Swaps in an antibody Fv against a Ligilactobacillus phage protein

The target is a phage protein from Ligilactobacillus, or possibly one domain of it. The site is mostly helical and mixes hydrophobic side chains with many charged ones.

Target sequence: MDWEKFFKDVMNWMNAANIMLKNYPIDSAEYWKWVIDTTGRIEKRYDGHPLVVGIMVAIIRYQDEIAQDMIAKKESENAGVGV

Starting heavy-chain and light-chain variable domains: VH: QVQLVQSGAEVKKPGSSVKVSCKASGGTYGFYFIGWVRQAPGQGLEWVGSVFAPLEMTNYARKFQGRVTITADKSSNIAYMELTSLRFEDTAVYYCARGDVASSDDDDDDDDDYEEVWGQGTTVTVSS VL: QSALTQPPSASGSPGQSVTISCTGTYNGAGRSFFESWYQQHAGKVPKLMIFEANKRPSGVPDRFSGSKSGNTASLTVSGLQAEDEADYYCSSITYPRPIMVFGGGTKLTVL

Numbering runs sequentially along each chain and follows no antibody scheme. All structures and outcomes here are computed rather than measured. Each variant is built on the best design so far, the incumbent, and compared with it.

1. Is swapping heavy-chain Tyr29 to Ser likely to strengthen binding? Yes, likely. In CDR-H1, the tyrosine rests against target Glu43 and Gly48, whereas serine only grazes Glu43. Heavy-chain Met57 and Asp112 also lose their contacts with target Asp64 and Lys33, respectively. These losses do not explain the gain, though a small residue may let the loop settle more easily. This variant becomes the incumbent.

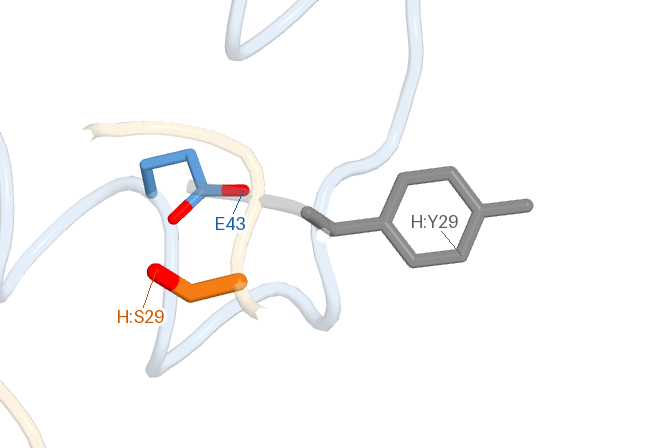
Heavy-chain Tyr29 to Ser beside target Glu43, with the old side chain in gray overlaid on the new pose, the new one in orange and the target in blue. Here and below, any dashes link polar atoms that lie close in one sampled model; a bond that most other predictions lack is treated as absent in the text.

2. How would light-chain Glu52 to Asn change engagement with the target? It is predicted to weaken engagement greatly. This CDR-L2 glutamate lies against target Lys33 and forms a salt bridge with it. With asparagine, the complex cannot be modelled reliably. A shorter, neutral amide presumably cannot replace the charge pairing, and the incumbent stays.

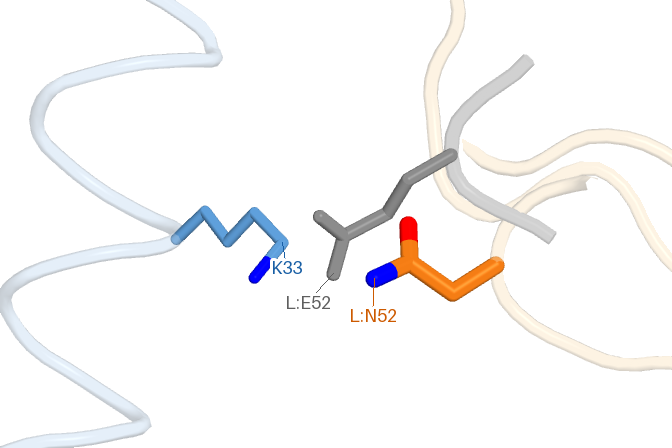
Light-chain Glu52 to Asn, with target Lys33.

3. What is the effect of heavy-chain Gly30 to Ser together with heavy-chain Asp105 to Pro? Favourable: predicted binding improves. Ser30 keeps glycine's backbone hydrogen bond to target Glu43 and also bonds to it through its hydroxyl. In CDR-H3, Pro105 only brushes target Arg45, which the aspartate lay against. The added hydrogen bond is a plausible cause, but neither swap is tested alone. Both are carried forward.

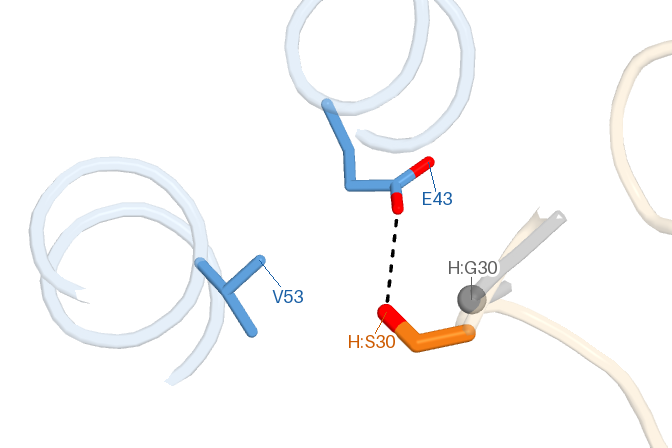
Heavy-chain Gly30 to Ser, with target Glu43 and Val53.

4. Does light-chain Arg97 to Asn make this a weaker binder? Yes, it is predicted to be weaker. The CDR-L3 arginine forms a salt bridge with target Asp64 and leans on Gln68, while asparagine offers just a hydrogen bond to Gln68. Polar links from heavy-chain Asp107 and light-chain Ser32 also disappear. Arginine's reach and charge seem to suit this acidic stretch, and it is retained.

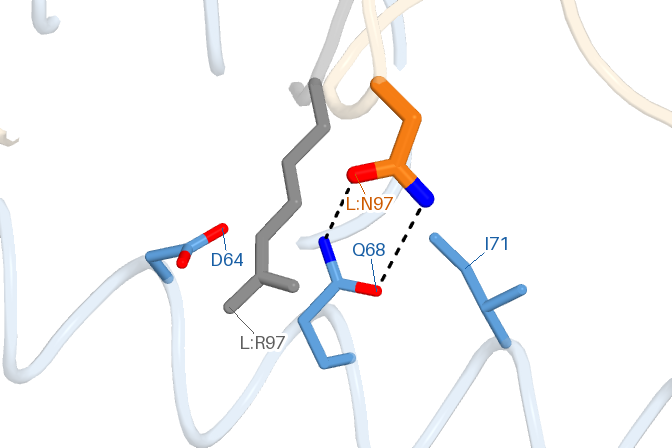
Light-chain Arg97 to Asn, with target Asp64, Gln68 and Ile71.

5. Is heavy-chain Phe31 to Lys plus heavy-chain Phe33 to Ile affinity-enhancing, affinity-reducing or neutral? Strongly affinity-reducing, by prediction. In CDR-H1, Phe31 nestles among target Thr39, Gly40, Glu43 and Ile60, and Phe33 covers target Ile36. The variant yields no trustworthy bound structure. Burying a charge and removing aromatic surface could each be costly, but their shares cannot be separated. Both swaps are dropped.

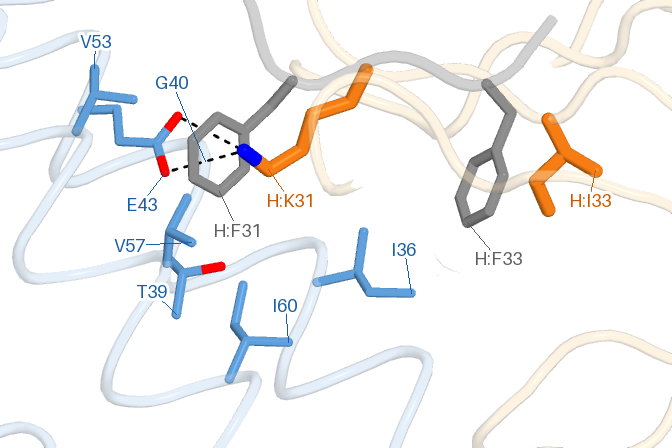
Heavy-chain Phe31 to Lys and Phe33 to Ile, with target residues including Ile36, Thr39, Glu43 and Ile60.

6. Is light-chain Pro96 to Glu likely to strengthen binding? No, it probably weakens it. Either residue at this CDR-L3 position touches target Trp32, but the neighbours shift. Light-chain Tyr95 and Ser32 lose contacts with target Ala29, and light-chain Arg97 trades target Asp64 for Glu75. Proline may hold the loop's shape and suit the tryptophan better than a carboxylate does. The incumbent stands.

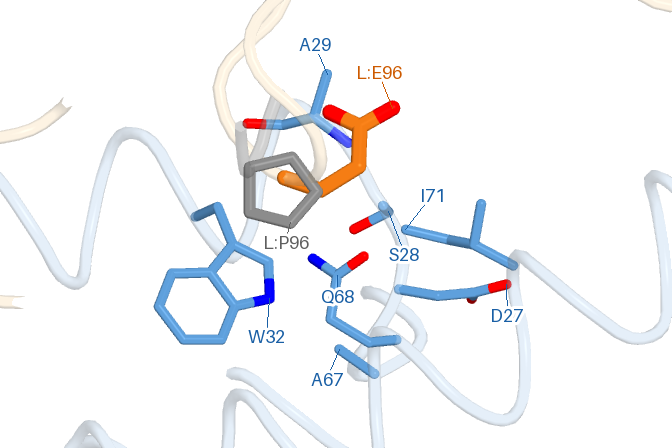
Light-chain Pro96 to Glu, with target residues including Ala29, Trp32 and Ala67.

7. How would heavy-chain Leu55 to Ile with light-chain Ser32 to Met change engagement? Modelled engagement is about unchanged. In CDR-H2, isoleucine still meets target Ile60 and Arg61 but gives up Val57 and a backbone hydrogen bond to Arg61. In CDR-L1, methionine loses serine's hydrogen bond to the target Ala29 backbone. New contacts, including a salt bridge from light-chain Arg31 to target Glu30, may compensate. Neither swap is kept.

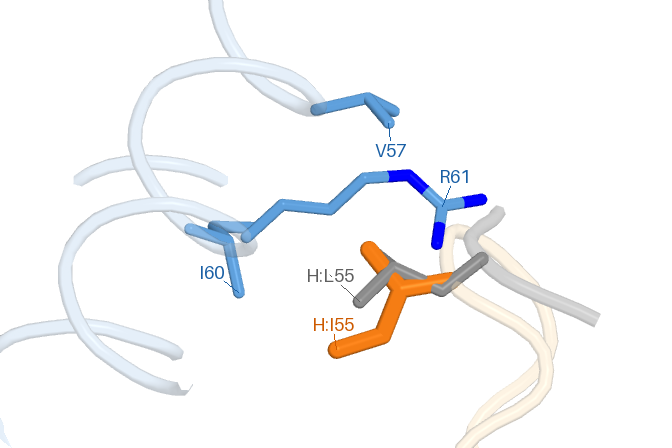
Heavy-chain Leu55 to Ile, with target Val57, Ile60 and Arg61.

8. What effect does heavy-chain Ala102 to Asp have? Unfavourable: computed binding suffers. The CDR-H3 alanine sits against target Arg41. Aspartate forms no salt bridge with that arginine and merely skims target Lys44, while heavy-chain Asp107 loses its bridge to target Arg45. Nearby positive charge is evidently no guarantee that an acid will fit, perhaps especially in a loop already rich in aspartate. Alanine stays.

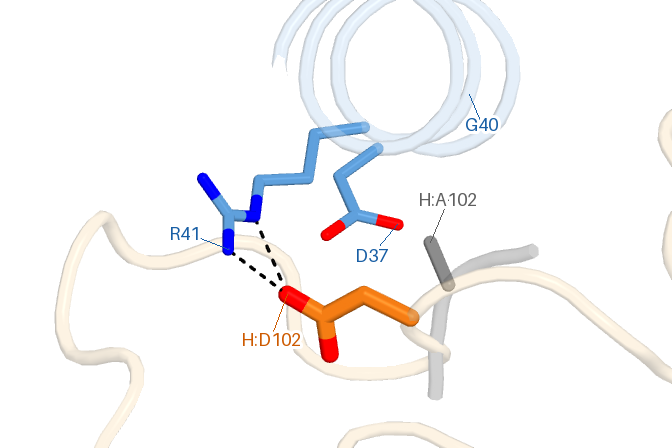
Heavy-chain Ala102 to Asp, with target Asp37, Gly40 and Arg41.

9. Do heavy-chain Ser29 to Phe and light-chain Ser32 to Leu make this a weaker binder? Yes, weaker in the prediction. In the incumbent, these serines hydrogen-bond to target Glu43 and the target Ala29 backbone, respectively. Neither hydrophobic replacement finds a lasting contact, and heavy-chain Ser30 loses its backbone bond to target Glu43. Lost hydrogen bonding is a likely cause, though neither swap can be singled out. Both are discarded.

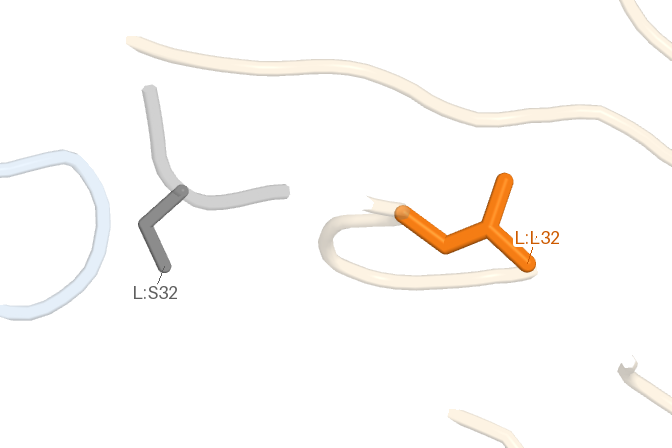
Light-chain Ser32 to Leu, with the old binder overlaid on the new pose and no target residue near enough to draw.

10. Is light-chain Gly28 to Ala affinity-enhancing, affinity-reducing or neutral? It is predicted to be roughly neutral. Neither residue at this CDR-L1 position touches the target consistently, so the added methyl group appears to have little to gain or disturb. The incumbent keeps its glycine.

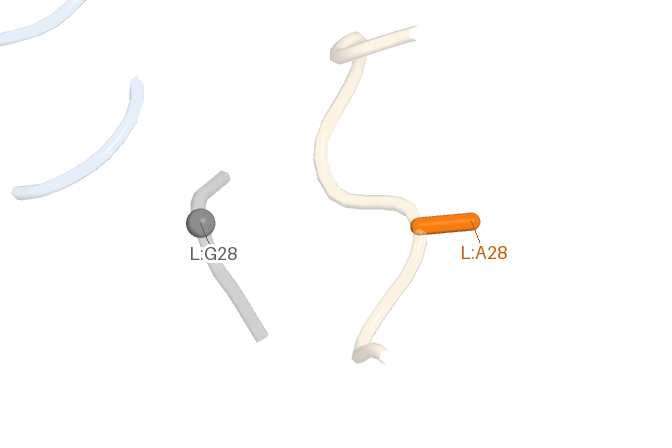
Light-chain Gly28 to Ala, with the old binder overlaid on the new pose and no target residue within drawing range.

11. Is heavy-chain Asp109 to Asn with light-chain Ser32 to Ala likely to strengthen binding? No, it probably weakens it. Position 109 in CDR-H3 makes only glancing contact with target Arg41 either way. Ala32 lacks the hydroxyl that bonded to the target Ala29 backbone, and hardly reaches target Ala29 and Glu30. That loss may matter, but so may the reduced charge of CDR-H3, and variant 7 loses the same bond without net harm. The incumbent remains.

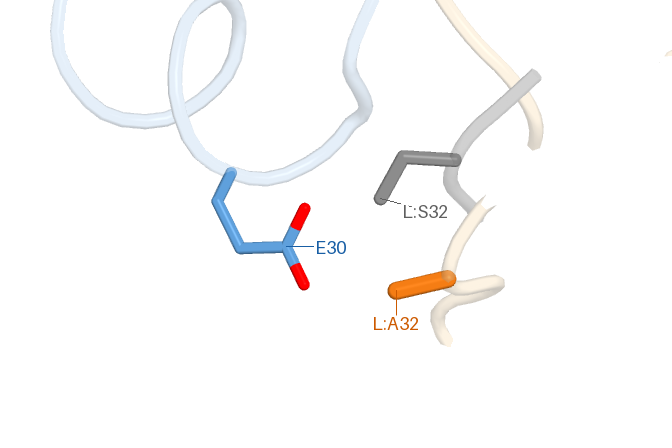
Light-chain Ser32 to Ala near target Glu30, with the old binder overlaid on the new pose.

12. How would heavy-chain Met57 to Arg with heavy-chain Val101 to Pro change engagement? The pair is expected to strengthen it. In CDR-H2, methionine scarcely reaches target Asp64, whereas arginine forms a salt bridge with it, taking over from light-chain Arg97. In CDR-H3, proline keeps valine's contact with target Ile36 and adds Gly40. Charge pairing and a stiffer loop may both contribute, and the swaps enter the incumbent together.

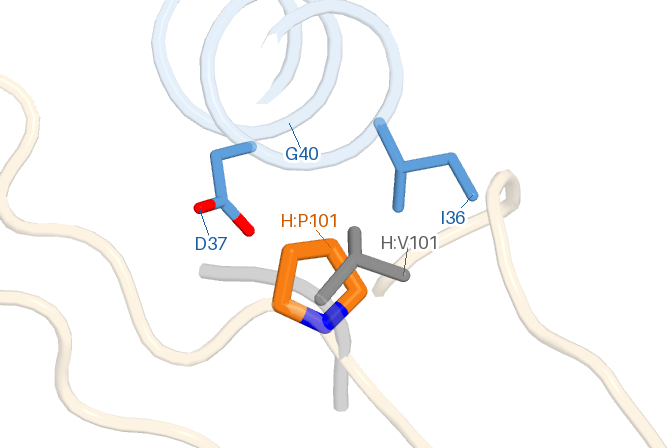
Heavy-chain Val101 to Pro, with target Ile36, Asp37 and Gly40.

13. What is the effect of heavy-chain Phe31 to His with light-chain Arg97 to Phe? Unfavourable: modelled binding suffers. Histidine hydrogen-bonds to target Thr39 and Glu43 but loses phenylalanine's contacts with target Val53 and Val57. Phe97 lies against target Asp64 and Gln68, forfeiting arginine's contact with target Ile71 and its salt bridge to Glu75. Either loss could outweigh the new hydrogen bonds, and neither swap is adopted.

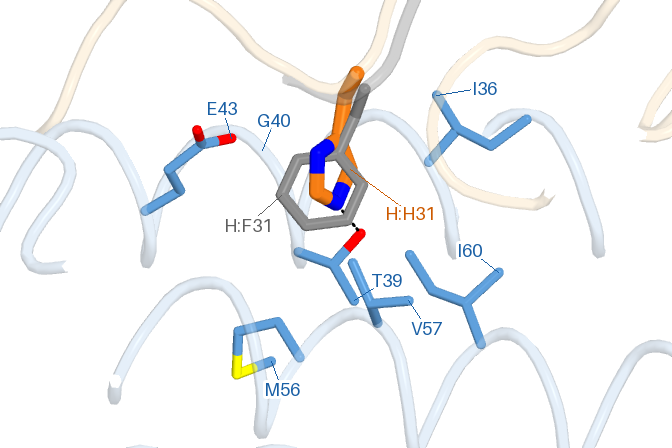
Heavy-chain Phe31 to His, with target residues including Thr39, Glu43, Val57 and Ile60.

14. Does light-chain Pro98 to Ala make this a weaker binder? No, it is predicted to be a stronger one. Neither residue in CDR-L3 holds a stable contact with the target, so the effect seems indirect. Heavy-chain Phe52 now reaches target Trp32, and heavy-chain Arg57 settles against target Asp64 and Gln68, although contacts with target Val53 and Arg45 are lost. Removing the proline may let neighbouring loops adjust. This variant becomes the incumbent.

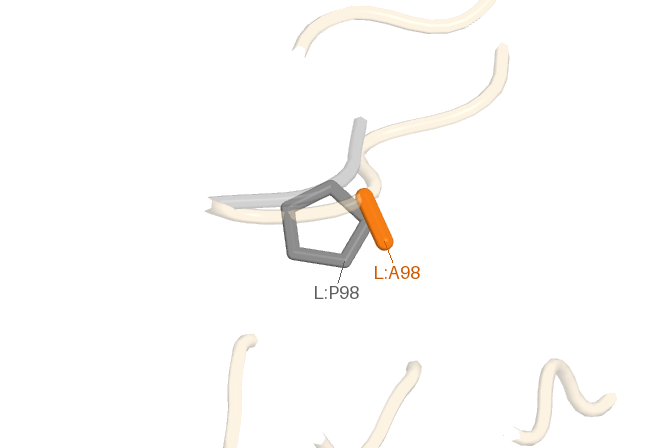
Light-chain Pro98 to Ala, with no target residue close enough to show.

15. Is light-chain Ala29 to Ile affinity-enhancing, affinity-reducing or neutral? Affinity-reducing, as computed. The CDR-L1 alanine tucks against target Lys74, while isoleucine finds no regular partner. Light-chain Arg31 also loses its salt bridge to target Asp27, and heavy-chain Phe52 parts from target Trp32. The branched side chain may displace the loop, and alanine is retained.

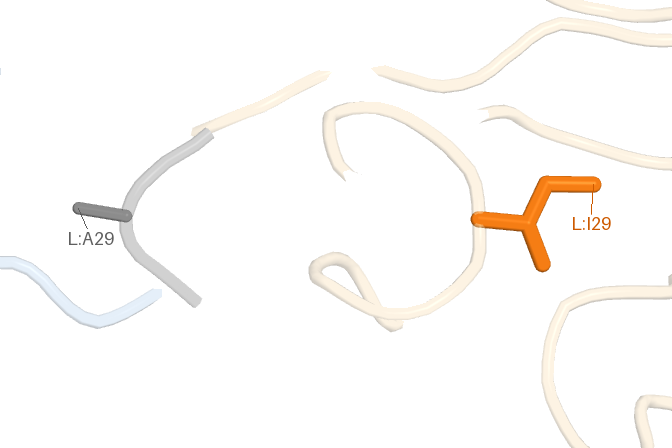
Light-chain Ala29 to Ile, with the old binder overlaid on the new pose and no target residue near enough to draw.

The best design overall is variant 14, which has a confidently modelled interface and is predicted to bind far better than the start. It carries heavy-chain Tyr29 to Ser, Gly30 to Ser, Met57 to Arg, Val101 to Pro and Asp105 to Pro, plus light-chain Pro98 to Ala.

Final sequences: VH: QVQLVQSGAEVKKPGSSVKVSCKASGGTSSFYFIGWVRQAPGQGLEWVGSVFAPLERTNYARKFQGRVTITADKSSNIAYMELTSLRFEDTAVYYCARGDPASSPDDDDDDDDYEEVWGQGTTVTVSS VL: QSALTQPPSASGSPGQSVTISCTGTYNGAGRSFFESWYQQHAGKVPKLMIFEANKRPSGVPDRFSGSKSGNTASLTVSGLQAEDEADYYCSSITYPRAIMVFGGGTKLTVL

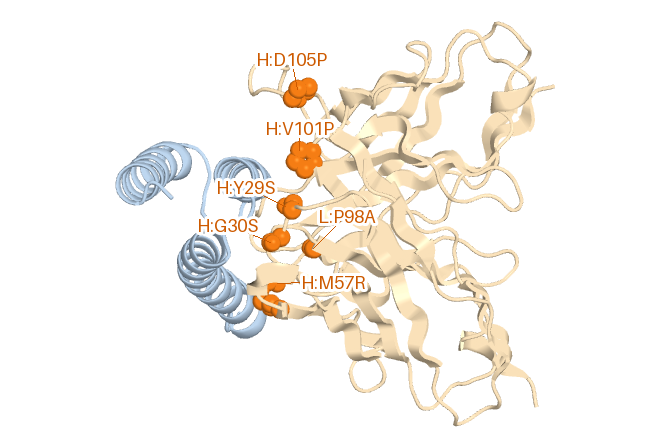
The whole final complex, with the target in pale blue, the binder in pale orange and the side chains that differ from the start as orange spheres.

Against this target, the predictions favour aromatic and nonpolar cover for the hydrophobic part of the site. Heavy-chain Phe31 lies by target Thr39, Met56 and Val57, and heavy-chain Phe33 covers target Ile36. Heavy-chain Phe52 joins light-chain Tyr95 and Pro96 around target Trp32.

Around that patch, they favour matched charges, most clearly light-chain Glu52 opposite target Lys33. Arginines at heavy-chain 57, light-chain 97 and light-chain 31 pair with target Asp64, Glu75 and Asp27, respectively. Serines are favoured at heavy-chain 29 and 30, near target Glu43, and more tentatively at light-chain 32. Alanine is preferred at heavy-chain 102 and light-chain 29 and 98. Support for heavy-chain Ser30, Arg57, Pro101 and Pro105 comes only from paired swaps.

The predictions argue against neutralising light-chain Glu52 or Arg97, placing acids at heavy-chain 102 or light-chain 96, and putting bulk at position 29 of either binder chain. Polar replacements for heavy-chain Phe31 also look risky, although each is tried only alongside another swap.